The starting design is a 113-residue nanobody (VHH), modelled against a DUF493 domain-containing protein from Xanthomonadales.

Target sequence: MSAETGTDGESAQGLVFPSNHVLIAMGPADDEFRAGLLAALEQAGARRTEAAIDHRYSRTGRYQSVHVEVYVESREELEALYAVIKAHPGVVYRL

Starting design: QVQLQESGGGLVQPGGSLRLSCAASGTSIFGDPLGWYRQAPGKERELVASILNEFLINYAESVEGRFTISRDNVKNTLYLQMNSLKPEDTAMYYCRDAMQDSWGQGTQVTVSS

Co-folded model of the target and the binder:
């Protein structure tokens, strides 16, 4: 309980560690992209939870959004995983 | 199918600020790549800022440091805080959900000198 709950909804001051976090990556709508992304995250030490990998295709079918839940112990760990995502071939973050 | 409605545009002096809102209804925009675009008369529509989450944000070079994109998943709303406005920022501003390939109708921003 926060006695001063009137300050919600701003930037993400609410990240608590350790916690589960859903990593999100977007790229080409093929299975090879998704498998390669998962392999890159694993090689970087990502600790996936028991949650199933989720993916969705854009309405036109040109892209997919891949959702991977991971356990992280710090903001630095989470930021490192997003750096892996940003560097992965085919990842799109300008649409 | 999501419906997007922009608001918050208007007339402002150079150096001023505006905050645009894009309210989504029909479906959730949670997890969707969202963006703000603008189109000035006689020019092509261009990306201004995009957001997937707080770790995956991009800005056009011309607005970096002056504009801030954000989203509120509870309110199903995308925002654009525009500071230090210049006449060249004058345009119709549109929000977009790239997963659903949906656009709002636009809100006019006019920076008069």

All structures and effects described here come from computer prediction, and none has been confirmed by experiment. Residues are numbered sequentially along each chain, not by an antibody scheme.

The binder's CDR2 lies against a helical face of the target, with Phe55 and Leu56 around target Tyr82 and Glu54 paired with target Arg75. In CDR1, Asp32 forms a salt bridge with target Arg56, while Pro33 rests on target Met26 and Leu95. Met99 in CDR3 lies across target strand and loop residues. Several binder side chains hold the target's C-terminal tail, Tyr93 to Leu95.

Every mutation is made in the binder, and each variant is compared with the template, the best design up to that point.

What does p.Asp32Ser do in CDR1?

Result: the modelled interaction gets weaker. Asp32 pairs with target Arg56, whereas the short, neutral serine finds no lasting partner. Binder Phe55 also loses its backbone hydrogen bond to target Lys86. The missing salt bridge is the likeliest cause.

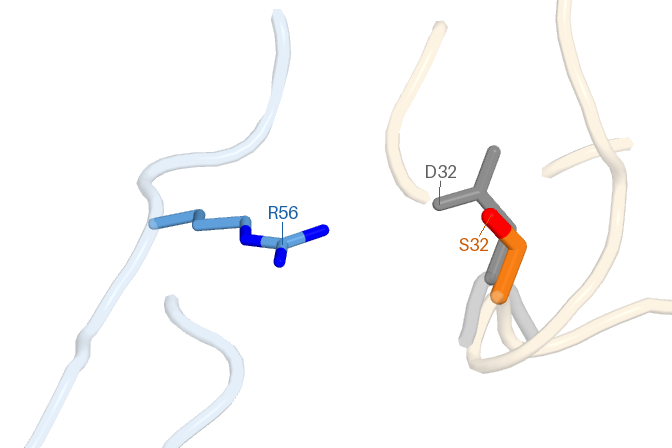
The p.Asp32Ser site beside target Arg56, with the old side chain in gray, the new one in orange and target residues in blue. Throughout, dashed lines are the polar contacts of just the one model drawn; only those that persist from model to model count as bonds in the text.

How does p.Asp32Trp fare at the same position?

Result: this variant has a weaker predicted interaction. Tryptophan only grazes target Arg56 and Ser65, the pose shifts, and binder Met99 comes away from target Arg56 and Tyr57. With small and large neutral residues both falling short, the position appears to need its negative charge.

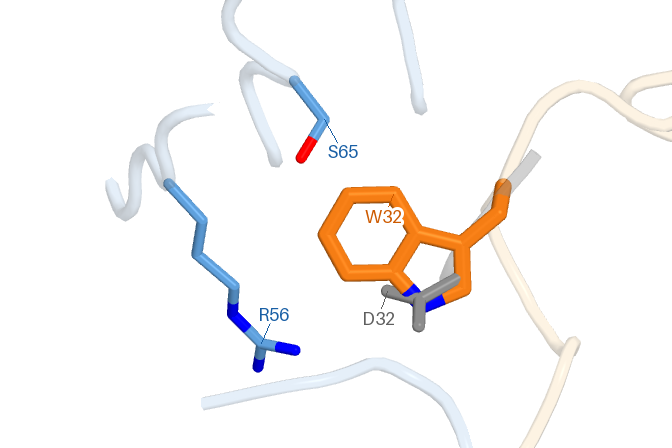
Close-up of p.Asp32Trp with target Arg56 and Ser65.

What happens with p.Asn58Asp/p.Met99Asp, in CDR2 and CDR3?

Result: the modelled interaction weakens, and no reliable pose emerges. In the template, Asn58 hydrogen-bonds to target Arg94, and Met99 spreads over target Met26, Arg56 to Ser58, and Ser65. A short, charged aspartate is probably a poor substitute for methionine there, but the two mutations cannot be judged separately.

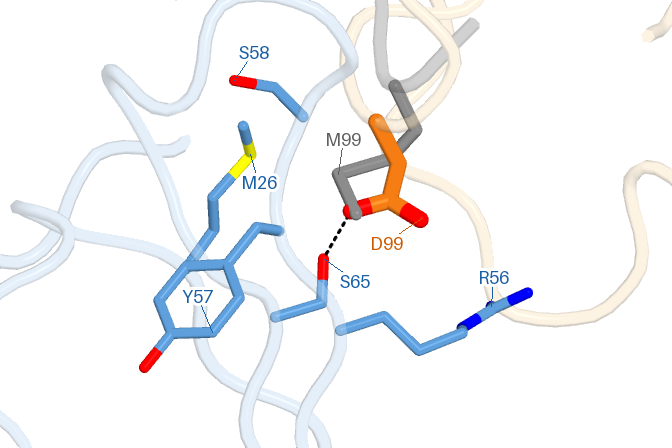
The p.Met99Asp site with target Met26, Arg56, Tyr57, Ser58 and Ser65.

What comes of p.Phe55Leu/p.Leu56Asp/p.Asp101Asn, across the same two loops?

Result: the predicted interaction is far weaker, and the binder cannot be placed with confidence. In the template, Phe55 and Leu56 cover the target helix around Tyr82, and Asp101 lies against target Arg59. Shrinking one hydrophobic side chain and charging its neighbour could undo that packing, though the change at 101 may contribute too.

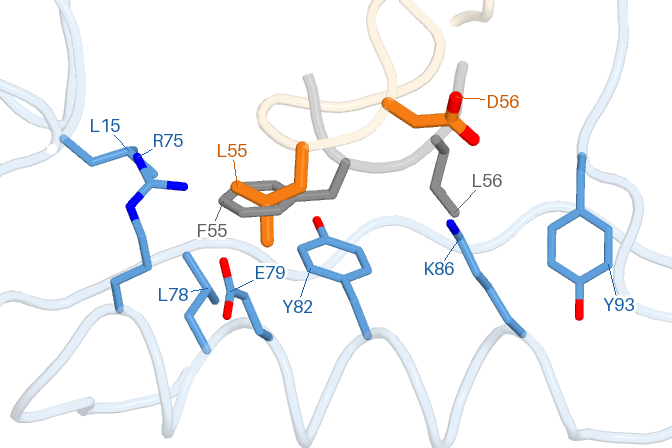
The p.Phe55Leu/p.Leu56Asp sites with target Leu78, Glu79, Tyr82 and Lys86.

What is the effect of p.Pro33Leu in CDR1?

Result: the modelled interaction gets stronger, and this variant becomes the template. Leucine keeps proline's contacts with target Met26 and Leu95 and also reaches target Tyr93. Binder Tyr37, Leu47 and Ser50 now pack against target Leu95, although Tyr37 and Arg96 lose hydrogen bonds to its backbone. Fuller coverage of this hydrophobic patch seems to outweigh those losses.

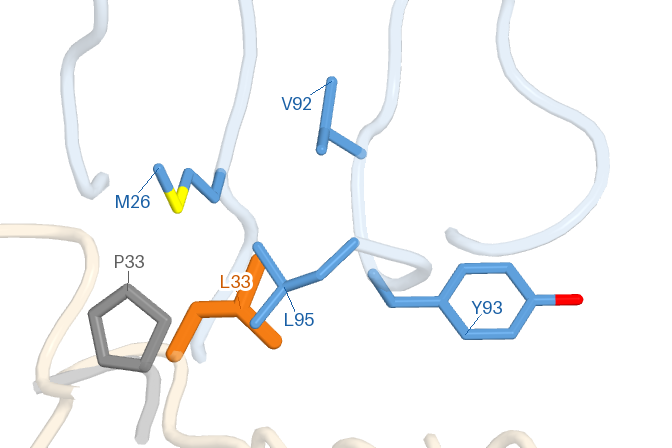
Close-up of p.Pro33Leu with target Met26, Val92, Tyr93 and Leu95.

How does the complex respond to p.Ser50Asp in CDR2?

Result: a weaker interaction is predicted. Serine hydrogen-bonds to the backbone of target Tyr93, whereas aspartate bonds to that of Leu95 and leans on target Arg94. The pose moves, and binder Leu33 loses touch with target Tyr93. The small hydroxyl probably aligns the tail better.

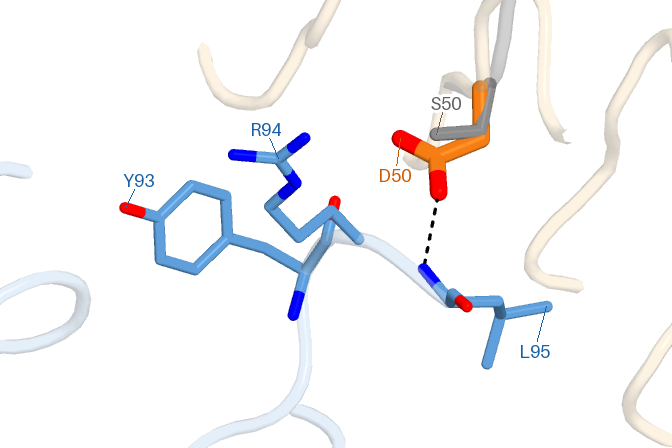
The p.Ser50Asp site with target Tyr93, Arg94 and Leu95.

What does p.Glu54Asp, a shorter acid in CDR2, do?

Result: the modelled interaction is about the same, so the template stays. The salt bridge to target Arg75 gives way to a hydrogen bond with the backbone of target Ala12, and binder Phe30 gains contact with target Glu10. Either these compensate or the bridge contributes little.

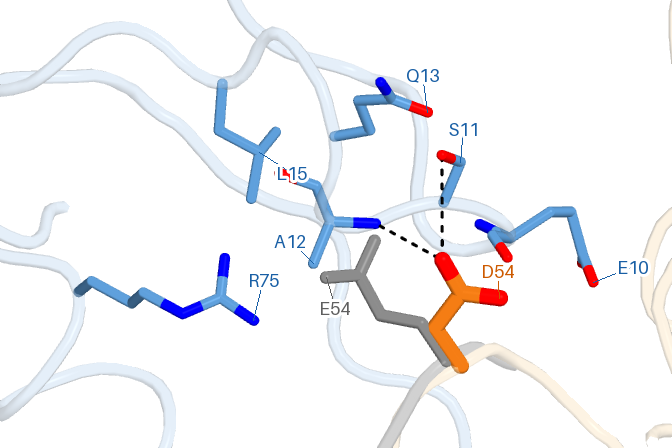
Close-up of p.Glu54Asp with target Ala12, Arg75 and nearby residues.

How does p.Gly31Tyr/p.Leu34His/p.Leu52Met, spanning CDR1 and CDR2, compare?

Result: together they weaken the modelled interaction. Tyr31 trades glycine's backbone hydrogen bond to target Ser65 for one to target His67, and packs against that residue. His34 loses leucine's faint touch on target Leu95, while Met52 keeps target Ile24 and adds Met26. These contacts do not readily explain the decline.

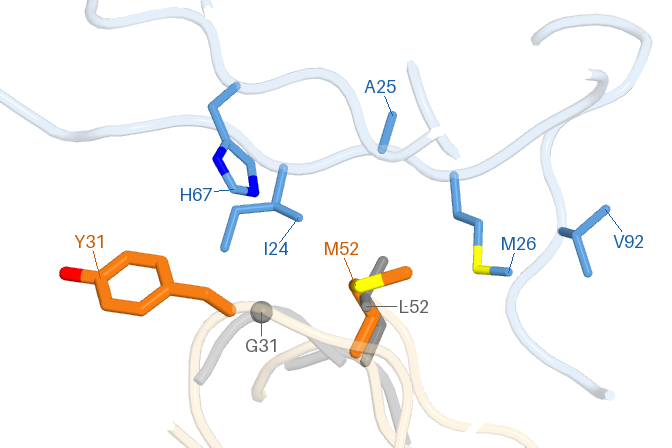
The p.Gly31Tyr/p.Leu52Met sites with target Ile24, Met26 and His67.

What follows from p.Gln100Trp in CDR3?

Result: the predicted interaction hardly changes, and Gln100 is retained. Tryptophan keeps the backbone hydrogen bond to target Arg59 and adds packing against it. An aromatic ring can sit well on arginine, but here it brings no clear benefit.

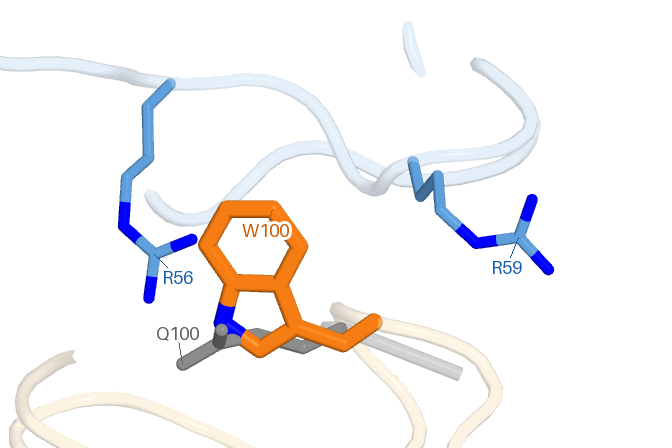
Close-up of p.Gln100Trp with target Arg56 and Arg59.

Where does p.Gly31Ser/p.Phe55Thr/p.Leu56Tyr, in CDR1 and CDR2, leave the design?

Result: the modelled interaction becomes much weaker. Ser31 loses glycine's backbone bond to target Ser65. Thr55 hydrogen-bonds to target Tyr82 but gives up phenylalanine's packing on target Leu15, Leu78 and Glu79. Tyr56 keeps target Tyr82 and Tyr93 but loses Lys86, and the pose shifts. Removing the broad ring at 55 is a plausible cause, though it is not isolated.

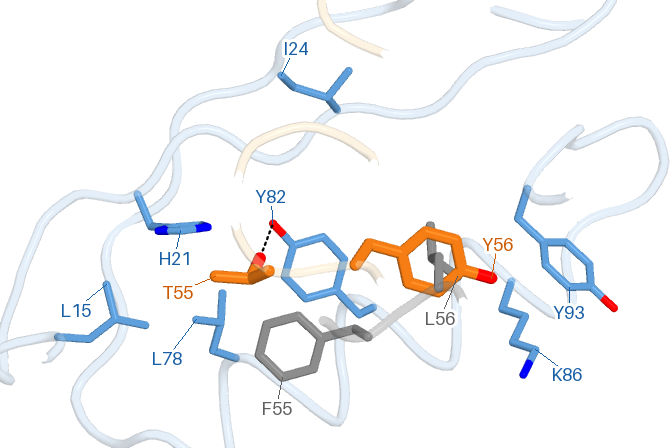
The p.Phe55Thr/p.Leu56Tyr sites with target Leu15, Leu78, Tyr82, Lys86 and Tyr93.

What does p.Phe30Tyr/p.Leu56Met/p.Asn58Tyr do in those same loops?

Result: the modelled interaction strengthens, and all three mutations enter the template. Tyr30 exchanges packing on target His67 for a backbone hydrogen bond to target Arg56. Met56 keeps target Tyr82, Lys86 and Tyr93 and adds Ile85, while Tyr58 covers target Tyr93 as well as Arg94. A flexible hydrophobic chain and a flat ring seem suited to the surface between helix and tail, but the gain belongs to the set.

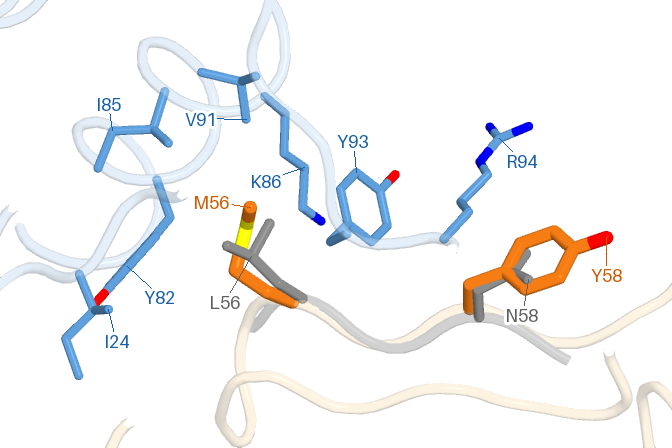
The p.Leu56Met/p.Asn58Tyr sites with target Tyr82, Ile85, Lys86, Tyr93 and Arg94.

What happens when p.Leu33Gly removes a CDR1 side chain?

Result: the prediction is a weaker interaction. Glycine scarcely reaches target Met26 and Leu95 and loses Tyr93. New hydrogen bonds from binder Asp32 to target Ser65 and His67 do not make up the difference. Since leucine outperforms both proline and glycine, this site appears to reward hydrophobic bulk.

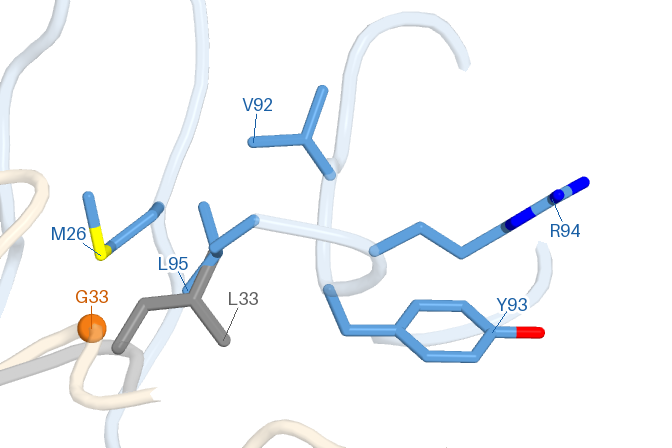
Close-up of p.Leu33Gly with target Met26, Tyr93 and Leu95.

How does p.Ser50Tyr/p.Met56Lys/p.Gln100Leu fare in CDR2 and CDR3?

Result: the modelled interaction is greatly weakened, with no trustworthy pose. In the template, Ser50 bonds to the backbone of target Tyr93, Met56 packs beside target Lys86, and Gln100 only brushes target Arg59. Tyrosine might crowd the tail, and lysine would bring like charges together, but both explanations are conjecture.

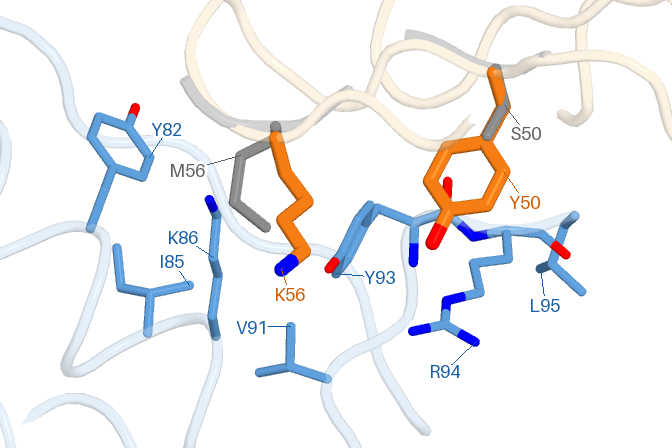
The p.Ser50Tyr/p.Met56Lys sites, laid onto the earlier design's pose, with target Tyr82, Lys86 and Tyr93 to Leu95.

What does the charge reversal p.Glu54Lys do in CDR2?

Result: the modelled interaction stays roughly level, and the template keeps Glu54. Lysine replaces the salt bridge with a like charge near target Arg75 and makes a backbone hydrogen bond to target Glu4. As with aspartate, the bridge seems dispensable, perhaps because the target's acidic N-terminal stretch offers other partners.

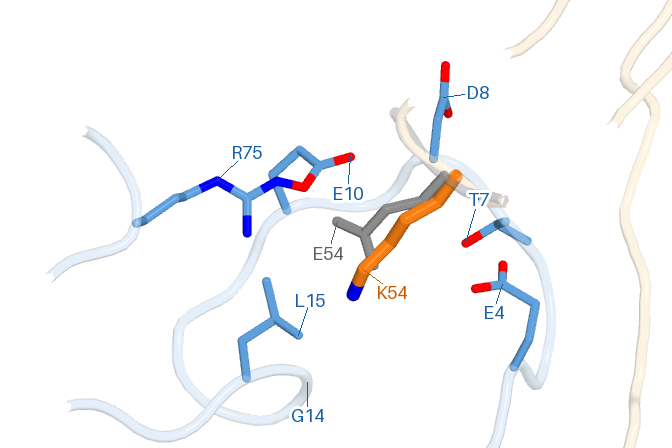
Close-up of p.Glu54Lys with target Glu4, Asp8, Glu10 and Arg75.

What is the effect of p.Leu52Ile/p.Tyr58His, both in CDR2?

Result: a stronger modelled interaction makes this the new template. Ile52 keeps target Ile24 and adds Tyr93, while His58 covers target Tyr93 and Arg94 just as tyrosine does. Binder Gly31 loses a backbone bond to target Arg56. Isoleucine's branching may fit the hydrophobic patch better, though the smaller ring at 58 could matter as well.

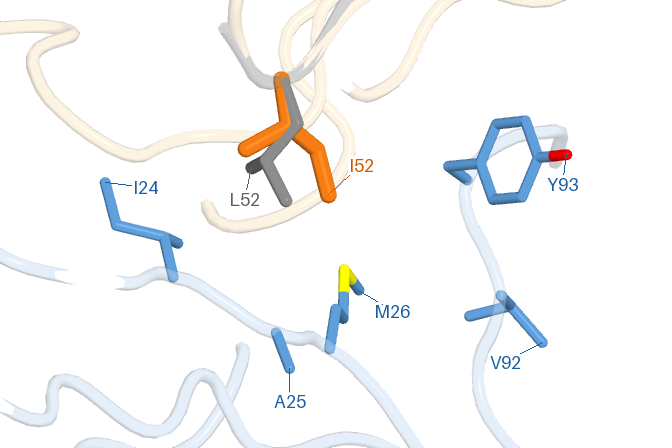
The p.Leu52Ile site with target Ile24, Met26 and Tyr93.

How does p.Glu54Phe in CDR2 compare?

Result: the predicted interaction weakens sharply. Phenylalanine packs on target Leu15 in place of pairing with Arg75. Elsewhere, binder Gln1, Tyr30 and Ile52 lose contacts with target Arg59, Arg56 and Tyr93, respectively. Aspartate and lysine give up the same salt bridge at little cost, so the likelier problem is a bulky nonpolar ring in charged surroundings.

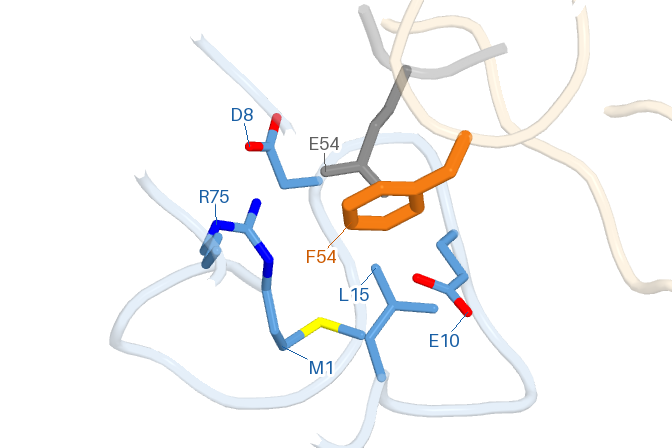
Close-up of p.Glu54Phe with target Asp8, Glu10, Leu15 and Arg75.

What comes of p.Asn53Val/p.Phe55His/p.His58Trp, all within CDR2?

Result: this combination gives a weaker modelled interaction. Val53 touches target Tyr82 but cannot replace asparagine's hydrogen bond to it. His55 keeps target Leu78 and Tyr82 while losing Leu15, Arg75 and Glu79, and Trp58 reaches the same residues as histidine. A looser hold on the helix probably explains the drop, though no single mutation can be blamed.

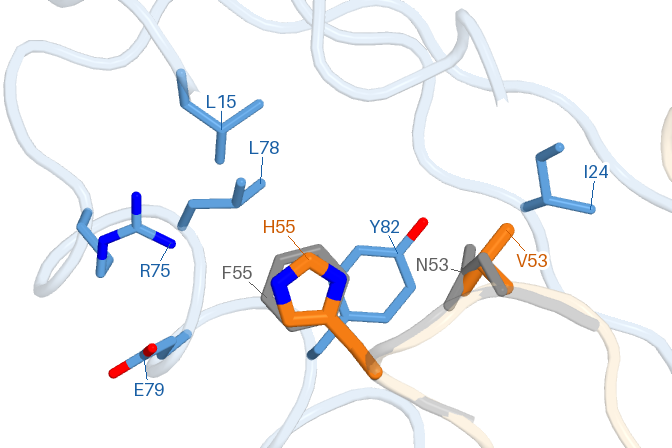
The p.Asn53Val/p.Phe55His sites with target Leu15, Arg75, Leu78, Glu79 and Tyr82.

The best design overall carries p.Phe30Tyr/p.Pro33Leu/p.Leu52Ile/p.Leu56Met/p.Asn58His. Its modelled interaction is far stronger than the starting design's, and its interface is predicted with confidence.

Final design: QVQLQESGGGLVQPGGSLRLSCAASGTSIYGDLLGWYRQAPGKERELVASIINEFMIHYAESVEGRFTISRDNVKNTLYLQMNSLKPEDTAMYYCRDAMQDSWGQGTQVTVSS

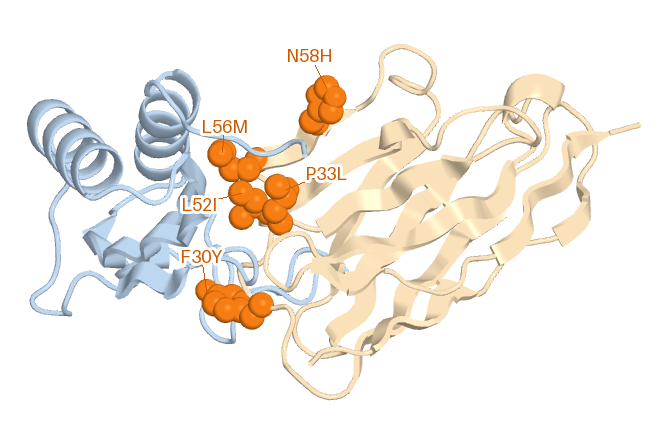
The whole final complex, with the target in pale blue, the binder in pale orange and side chains that differ from the start as orange spheres.

For this target, the predictions favor hydrophobic coverage of Ile24, Met26, Tyr93 and Leu95. Binder Leu33 has the most direct support, with Ile52 alongside it. They also favor an acid at binder position 32, facing target Arg56, and a small serine at 50 that bonds to the backbone of the target's tail.

On the target helix around Tyr82, the preferred binder residues are a hydrogen-bonding Asn53, a broad Phe55 and a flexible, nonpolar Met56. A modest ring such as His58 suits target Tyr93 and Arg94, and binder Met99 spans the surface from target Met26 to Ser58. These preferences are less certain because they rest on combined mutations.

Binder position 54 accepts either charge, and position 100 tolerates tryptophan without gain. The predictions argue against phenylalanine at 54, glycine at 33, aspartate at 50 and losing the acid at 32. More tentatively, they discourage replacing Phe55 or putting a charge at 56 or 99.